# Mutating a minibinder against a DUF2490 protein from Algoriphagus

The target was a DUF2490 domain-containing protein from Algoriphagus, and the sequence used may be just one domain of it.

Target sequence: MNQKSFLILSFSNSISSFFRIRIAIILFGWIGITPTSFSQKIVQKSQQQWIQSYHEAKVSSKWTALLDGGFRWKDGFAAPNSYIVRGGMGYSLSPRLRVAGGLAHLGFYAENRVIRQEFRPYQEISHKSSIGKVNLSQRFRLEERFFKSRADSFDFDLMDFNYRLRYSLMVAIPIMRLSAKHPERKLLLNLGDEIFLNAGKEVKNQVFDQNRFILSPSVQWNQSLNIAFTWNTQYASTTIPNHFNLSHVAWLQIRHNLNFINGKEPRN

The site was a largely hydrophobic face of the target's β-strands, including Leu136, Phe140, Leu165, Tyr167, Leu169, Ile195 and Leu197, with the acidic Asp193 among them. Around it lay a helix carrying Trp30 and a stretch of helix and loop from Val203 to Phe208. The binder, a 76-residue minibinder, met this surface with its first and third helices.

Starting binder: RRRRRLILAISMFLELKAVLINDSFDPGDPNGSPFFRFLARLFRKARGGKDDPDGQRRVFRALVFLLFKNFFLFLD

Predicted structure:
Amino acid sequence: MNQKSFLILSFSNSISSFFRIRIAIILFGWIGITPTSFSQKIVQKSQQQWIQSYHEAKVSSKWTALLDGGFRWKDGFAAPNSYIVRGGMGYSLSPRLRVAGGLAHLGFYAENRVIRQEFRPYQEISHKSSIGKVNLSQRFRLEERFFKSRADSFDFDLMDFNYRLRYSLMVAIPIMRLSAKHPERKLLLNLGDEIFLNAGKEVKNQVFDQNRFILSPSVQWNQSLNIAFTWNTQYASTTIPNHFNLSHVAWLQIRHNLNFINGKEPRN
Amino acid sequence: RRRRRLILAISMFLELKAVLINDSFDPGDPNGSPFFRFLARLFRKARGGKDDPDGQRRVFRALVFLLFKNFFLFLD
């Protein structure tokens, strides 16, 4: 063993050391394990760059307004890939449990033109908890995906539809304070993963849609603003059996959390 | 207790992901963990015979059930 597994060992202390080591290897080597299965698979690799902003505003003790949008490029910002705009409302069932619903719109580029659009109602349930200073979050999301294609300039020919189910698991670890003057200013490390499953008629063909591995150092600049520099390794099925896309994504995420209840955010 | 639930939830999720991405569902793989081999056996059973038209639907239900259990593993 030629390297220190300091981060992995810090959160696995209640399980046997051999079991913790296996989990750690899976956590950090997951991408490497996936490529060793290529004997049955054809994998195409790419690089993408994403910039996205997220806005959550608590407008009452139970209701939160949600808005996010972003752009995605490929080949070092050389070509557009897609855009997303998404809005919705969340309802807090408890301090740690929230349901939400909304609508997303996406456009997908080919040859610098939007050639396909998606209209995506969604429903989700999310849960947040903490152990000491470490935060865990989980989310199920169900998506109803309506696609419009363009055969020529701007005319749509047909609409395809499918369901997609997503499950994500994210762990947020505070690393260090960045300012004595501003104690809320912290460096965080986020580790996470999301599985996307085909639902409805797409389940007949294959259940796996895609997976994302997330490694995301971030700066909590204040109570309301978080800026994350995320690495996302995305492994996705295609319409061609045994063909997969492996994308390495550099992802800038700007998160803005507002609280309009009594003019205060949980900043204390 | 909650620390154990967190570790268990992460462990279960990673093994489930490994089985799903590997696509092999080979419970006899000597390099697989006992939990990986259990999951592979479970998904092979859920899929049924190779010509079963509902096999992927049963795999989907098994996955959703396990992910649902993982979601509630730490919920109080």

Every structure and effect described here came from computer prediction, and none was measured. Each step applied one or more mutations to the parent sequence, meaning the best design up to that point.

## Step 1: A18G

A18G on the target was predicted to be a probable wash. Ala18, in the binder's first helix, had no steady contact with the target, and glycine only grazed target Ile33. Elsewhere, binder Ile10 picked up a contact with target Trp30. The alanine methyl group apparently contributed little, and the parent sequence stayed as it was.

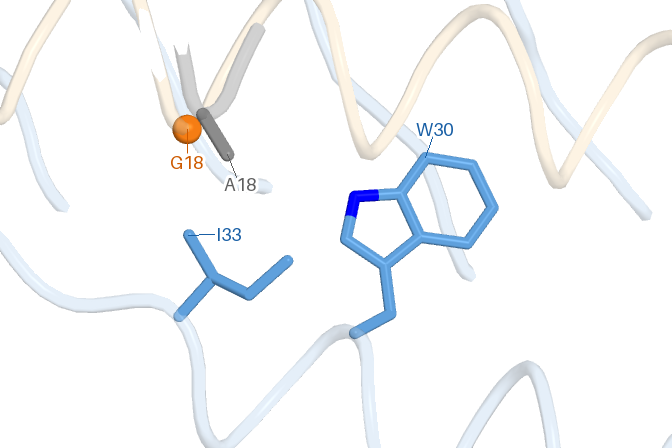
A18G near target Trp30 and Ile33, with the old side chain in gray, the new one in orange and target residues in blue. Each close-up shows one of several predicted models, with close polar atoms joined by dashes; only those that persist from model to model count as bonds in the text.

## Step 2: R2E

The R2E variant showed better predicted binding. Arg2, at the start of the first helix, had rested against target Ile131 and hydrogen-bonded to the backbone of Ser130. Glutamate kept only the Ile131 contact. Further along, binder Lys17 reached target Ile195 and binder Phe71 reached Ser126, while binder Ile21 lost Tyr235 and binder Gln56 traded its hydrogen bond to Val207 for a packing contact.

These changes offered no clear explanation. One possibility is that glutamate steadied the helix, since a negative charge suits a helix N-terminus and would ease repulsion within this run of arginines. R2E was carried forward.

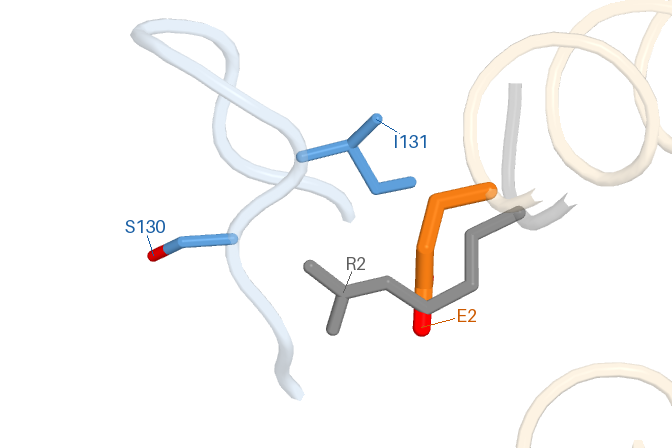
R2E beside target Ser130 and Ile131.

## Step 3: D23G/G28D

Taken as a pair, D23G/G28D appeared to disfavor binding heavily in the prediction. Asp23 and Gly28 both sat in the loop after the binder's first helix, and neither had a steady target contact. The variant could not be placed reliably on the target, so lost contacts at these positions did not explain the result. Exchanging glycine and aspartate alters which backbone shapes a loop can adopt, which may have mattered. The pair was dropped.

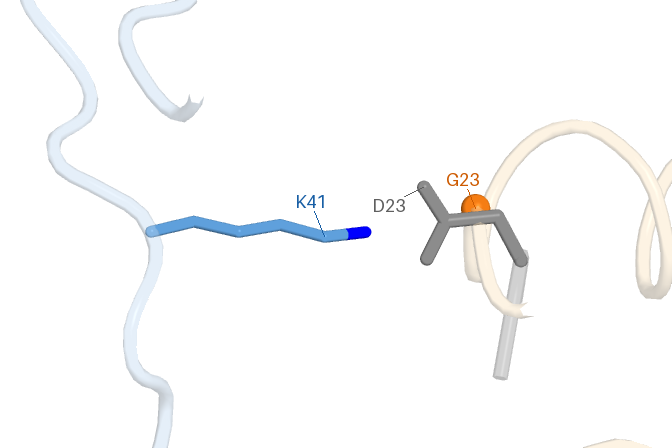
The D23G mutation, shown with target Lys41.

## Step 4: S24P/N70A

For S24P/N70A, the predicted call was greatly reduced binding. Ser24 was another binder loop residue with no steady target contact, whereas Asn70, in the third helix, had hydrogen-bonded to target Tyr167. No trustworthy binding arrangement emerged for the variant.

Alanine cannot make that side-chain hydrogen bond, and proline restricts the backbone of a loop. Either could have been responsible, and neither mutation was kept.

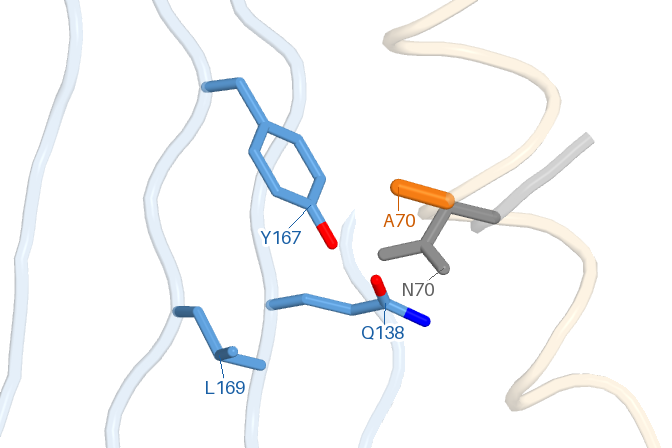
The N70A mutation near target Gln138, Tyr167 and Leu169.

## Step 5: D23G

D23G alone on the target came out as a probable severe impairment in the prediction. As in step 3, the variant had no dependable position on the target, so G28D was not needed to produce that result. Because binder Asp23 had no steady target contact to lose, the interface did not account for it. A looser loop is a possible cause, at least in this sequence background. The parent sequence remained the R2E design.

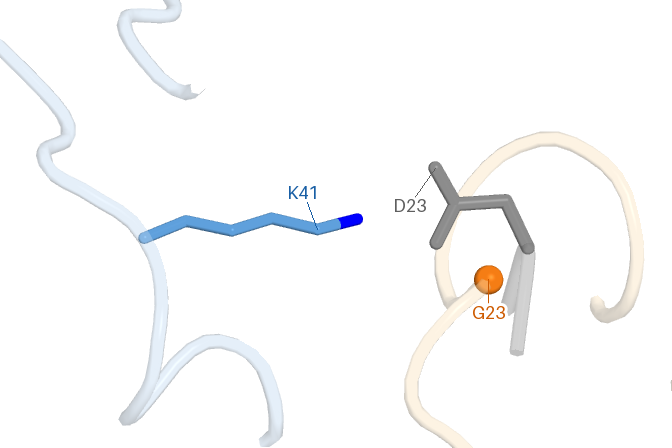
D23G in the binder loop, with target Lys41.

## Step 6: L20A/D23G/Q56N

The L20A/D23G/Q56N variant showed stronger predicted binding. Leu20, in the first helix, had packed against target Ile195, Val207 and Phe208, while alanine only brushed Ile195, Leu197 and Phe208. Position 23 still made no steady contact. In the third helix, Gln56 had lain against target Val203, Lys204 and Val207. The shorter Asn56 stayed against both valines and hydrogen-bonded to the backbone of Val203 and Lys204. Binder Pro53 also settled against Lys204, although binder Leu6 lost target Leu136 and binder Phe60 lost Leu165.

An amide placed at the right distance from exposed backbone is an attractive explanation, but Q56N was never tested alone. Notably, D23G was tolerated here despite its result in step 5, so its effect depended on the rest of the sequence. All three mutations entered the parent sequence.

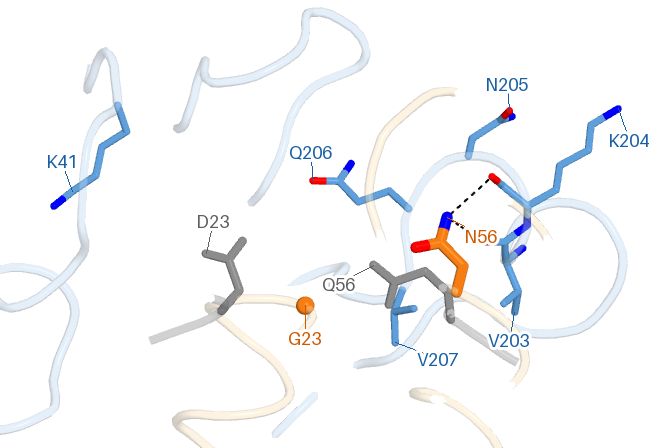
Q56N and D23G, with target Lys41 and the stretch from Val203 to Val207.

## Step 7: L63V

Taken on its own, L63V appeared binding-neutral in the prediction. Leu63, in the binder's third helix, had packed against target Leu197, and the shorter valine made only glancing contact with it. Valine is still branched and hydrophobic, and it presumably filled enough of the space to serve. With no clear gain, the parent sequence kept leucine.

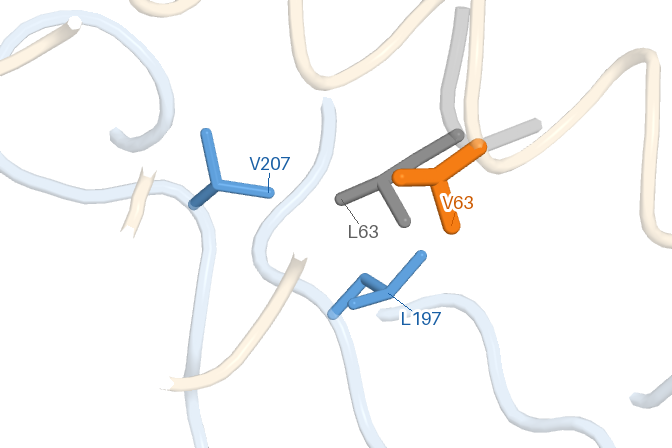
L63V facing target Leu197 and Val207.

## Step 8: L6P/G49A

The predicted call on L6P/G49A was reduced binding. Proline at binder position 6 kept leucine's contact with target Ile131. Gly49, in the loop before the third helix, had lightly touched target Lys204 and Asn205, and alanine made no steady contact. The binder also shifted on the target, bringing its Ile10 against Leu169 and its Phe74 against Gln138 and Leu169.

The added contacts did not make up for the change. Proline may have distorted the first helix, or alanine may have strained a turn that suited glycine. Both mutations were discarded.

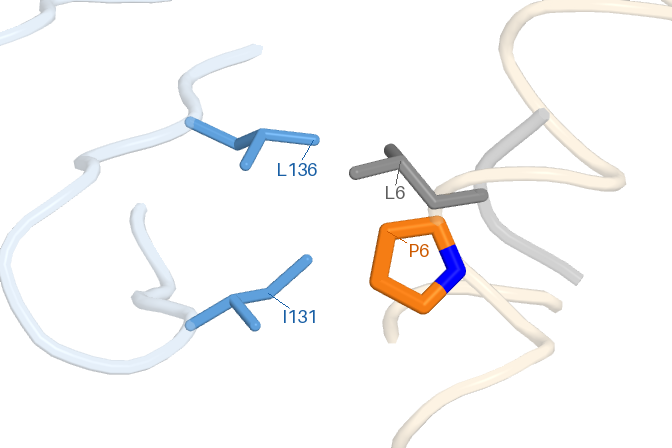
L6P near target Ile131 and Leu136, with the old binder laid onto the new pose.

## Step 9: F13V/K17R/L67Q

F13V/K17R/L67Q on the target was predicted to be a major impairment. All three binder positions were central to the interface. Phe13 had covered target Tyr167, Leu169, Asp193 and Ile195. Lys17 had lain along Ile195, formed a salt bridge with Asp193 and hydrogen-bonded to Asn211. Leu67, in the third helix, had sat against Phe140 and Tyr167.

The variant could not be docked with any confidence. Valine covers much less surface than phenylalanine, arginine keeps the charge but changes its geometry, and glutamine puts a polar group against aromatic rings. Their individual shares were unknown, and none was retained.

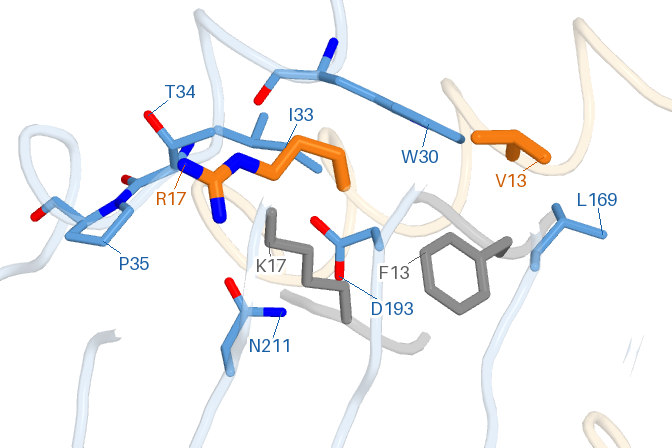
K17R and F13V near target Trp30, Leu169, Asp193 and Asn211, with the variant laid onto the earlier design's pose.

## Step 10: N56D/F68L

The N56D/F68L variant showed much poorer predicted binding. Binder Asp56 still touched target Val207 but lost Val203 and the backbone hydrogen bonds that asparagine had made to Val203 and Lys204. Leu68, also in the third helix, preserved phenylalanine's contact with target Phe140. Contacts from binder Pro53 to Lys204, Phe60 to Val203 and Phe74 to His127 disappeared.

Aspartate has nearly the same shape as asparagine, but its charged side chain cannot donate a hydrogen bond to a backbone carbonyl. That made N56D the likelier cause, though F68L could not be cleared. The parent sequence was unchanged.

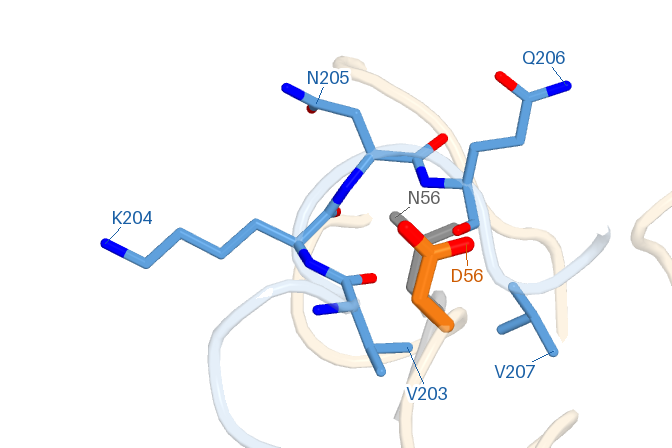
N56D beside target Val203 to Val207, with the old binder laid onto the new pose.

## Step 11: I10K/P53S/V64A

Taken together, I10K/P53S/V64A appeared to disfavor predicted binding sharply. Binder Ile10, in the first helix, had just reached target Leu169. In the third helix, Pro53 had leaned on target Lys204 and Val64 on Leu165. The prediction found no convincing placement for the variant.

Lysine brought a charge to a greasy region, while serine and alanine reduced hydrophobic surface. Any of these could have contributed, and the set was rejected.

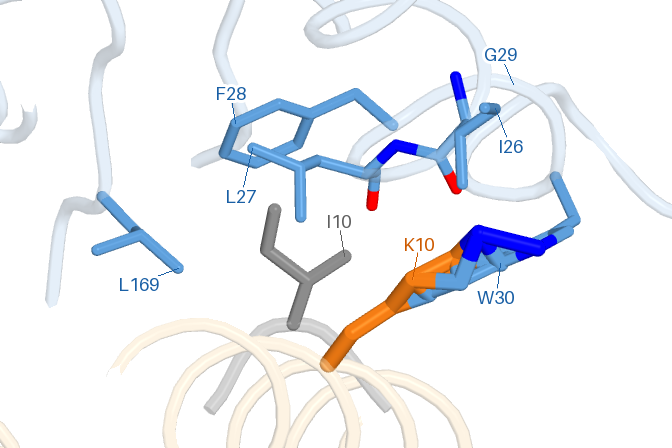
The I10K mutation near target Leu27, Trp30 and Leu169.

## Step 12: L63A

For L63A, the predicted call was a large reduction in binding. Like valine in step 7, alanine at binder position 63 only skimmed target Leu197. This time, however, binder Phe60 lost Leu197, Val64 lost Leu165 and Leu14 lost Trp30, with a gain between binder Asn70 and target Tyr167.

Since valine was tolerated, close contact with Leu197 was probably not the whole story. The position seemed to need enough hydrophobic bulk to support the surrounding packing, and a methyl group fell short. Leu63 stayed.

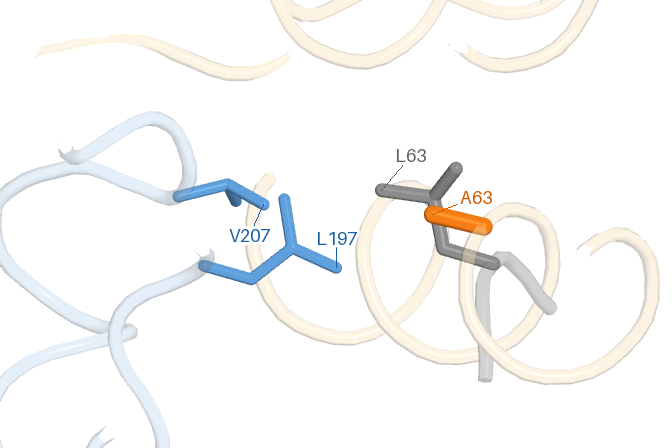
L63A facing target Leu197 and Val207.

## Step 13: D52E

D52E on the target was a probable impairment, according to the prediction. Binder Asp52, just before the third helix, had marginal contact with target Lys204, and glutamate had no steady contact at all. Binder Pro53 also came away from Lys204, and binder Val59 from Val207.

The charge was the same, which pointed to geometry. Aspartate often caps the start of a helix, and the longer glutamate may have positioned this junction less well. The mutation was not kept.

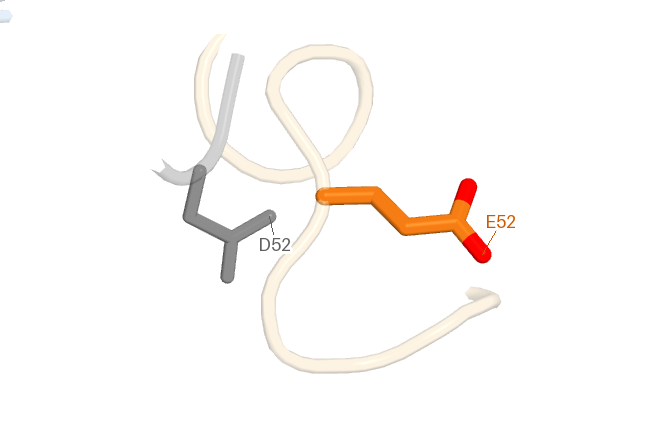
D52E in the binder loop, with no target residue close enough to be drawn.

## Step 14: K50Y/F74L

The K50Y/F74L variant showed improved predicted binding. Lys50, in the loop before the binder's third helix, had only grazed target Asn205 and Pro241. Tyrosine packed against Asn205, Gln206 and Pro241 and hydrogen-bonded to the backbone of Thr239. Next to it, binder Asp51 and Asp52 formed backbone-to-backbone hydrogen bonds with target Asn205 and Lys204, respectively.

At the far end of the third helix, Phe74 had contacted target His127, Ile131 and Leu136, whereas leucine sat against Leu136 and Gln138. Binder Leu6 regained Leu136, and binder Phe60 lost Leu197.

Tyrosine offers both a flat ring for packing and a hydroxyl for hydrogen bonding, so it may have anchored the loop. The smaller leucine may also have fitted better, and the two effects were not separated. Both mutations joined the parent sequence.

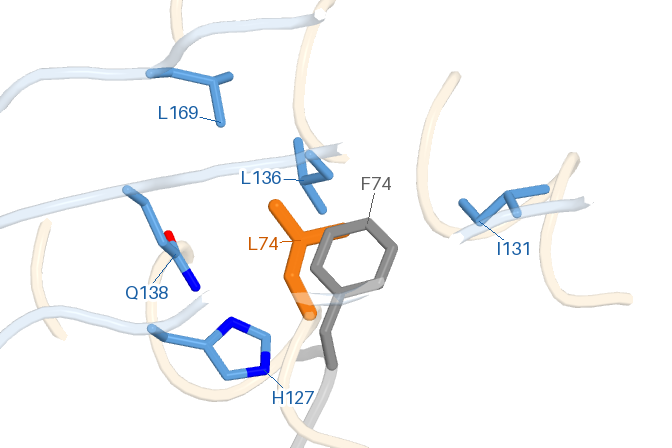
The F74L mutation among target His127, Ile131, Leu136, Gln138 and Leu169.

## Step 15: N22G

Taken on its own, N22G appeared to leave predicted binding about the same. Asn22, at the end of the binder's first helix, had only a faint contact with target Lys41, and glycine had no steady one. The side chain seemed dispensable, but removing it brought no clear benefit, so asparagine was kept.

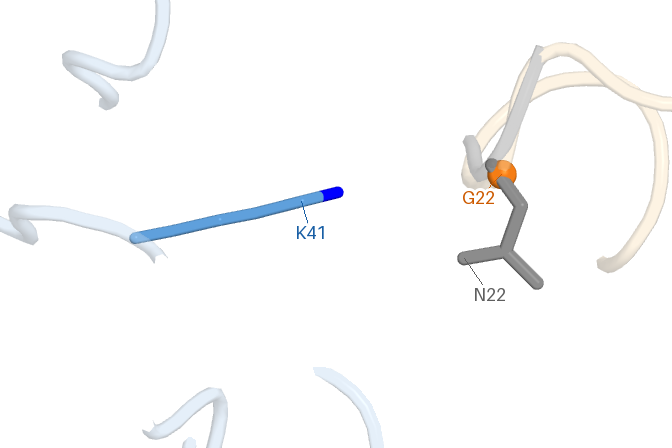
N22G near target Lys41.

## The final design and what the target wants

The best design came from step 14 and carried R2E/L20A/D23G/K50Y/Q56N/F74L. Its interface was modelled with confidence, and its predicted binding was far better than that of the starting binder.

Final binder: RERRRLILAISMFLELKAVAINGSFDPGDPNGSPFFRFLARLFRKARGGYDDPDGNRRVFRALVFLLFKNFFLLLD

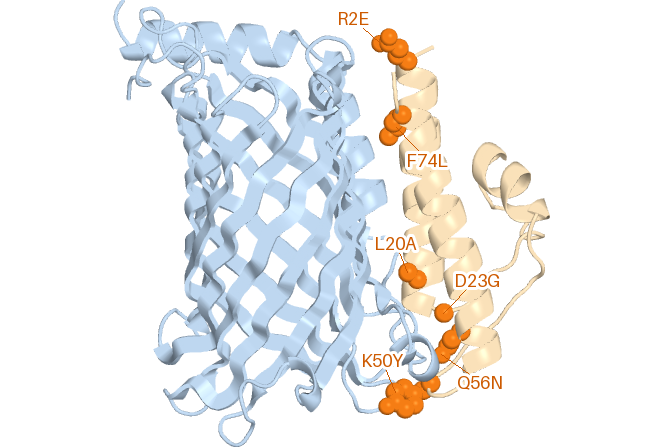
The final complex, with the target in pale blue, the binder in pale orange and side chains that differ from the start as orange spheres.

The predictions favored broad hydrophobic coverage of the target's strands. Binder Phe13 lay over Tyr167, Leu169 and Ile195, while Val64, Leu67, Phe68 and Phe71 covered the surface from Leu165 across Phe140 to His127. Binder Phe60 sat against Val203 and Val207, and Ile10 and Leu14 met the target helix around Trp30. Position 63 needed a medium-sized hydrophobic residue, with leucine or valine serving equally well.

The favored designs also had well-placed polar groups. Binder Lys17 paired with target Asp193 and Asn211, and the neutral amide of Asn56 engaged the backbone of Val203 and Lys204. Tyr50 reached Thr239 and Pro241, beside the backbone bonds made by Asp51 and Asp52. The cases for Lys17, Tyr50 and Asn56 rested on contacts and combined mutations. Single mutations supported glutamate over arginine at position 2 and aspartate over glutamate at 52, and showed that positions 18 and 22 tolerated glycine.

The predictions argued against alanine at 63 and, less certainly, against aspartate at 56, proline within the first helix, and small or polar replacements on the hydrophobic face. They also called for care around loop position 23, where the same mutation fared very differently depending on the rest of the binder.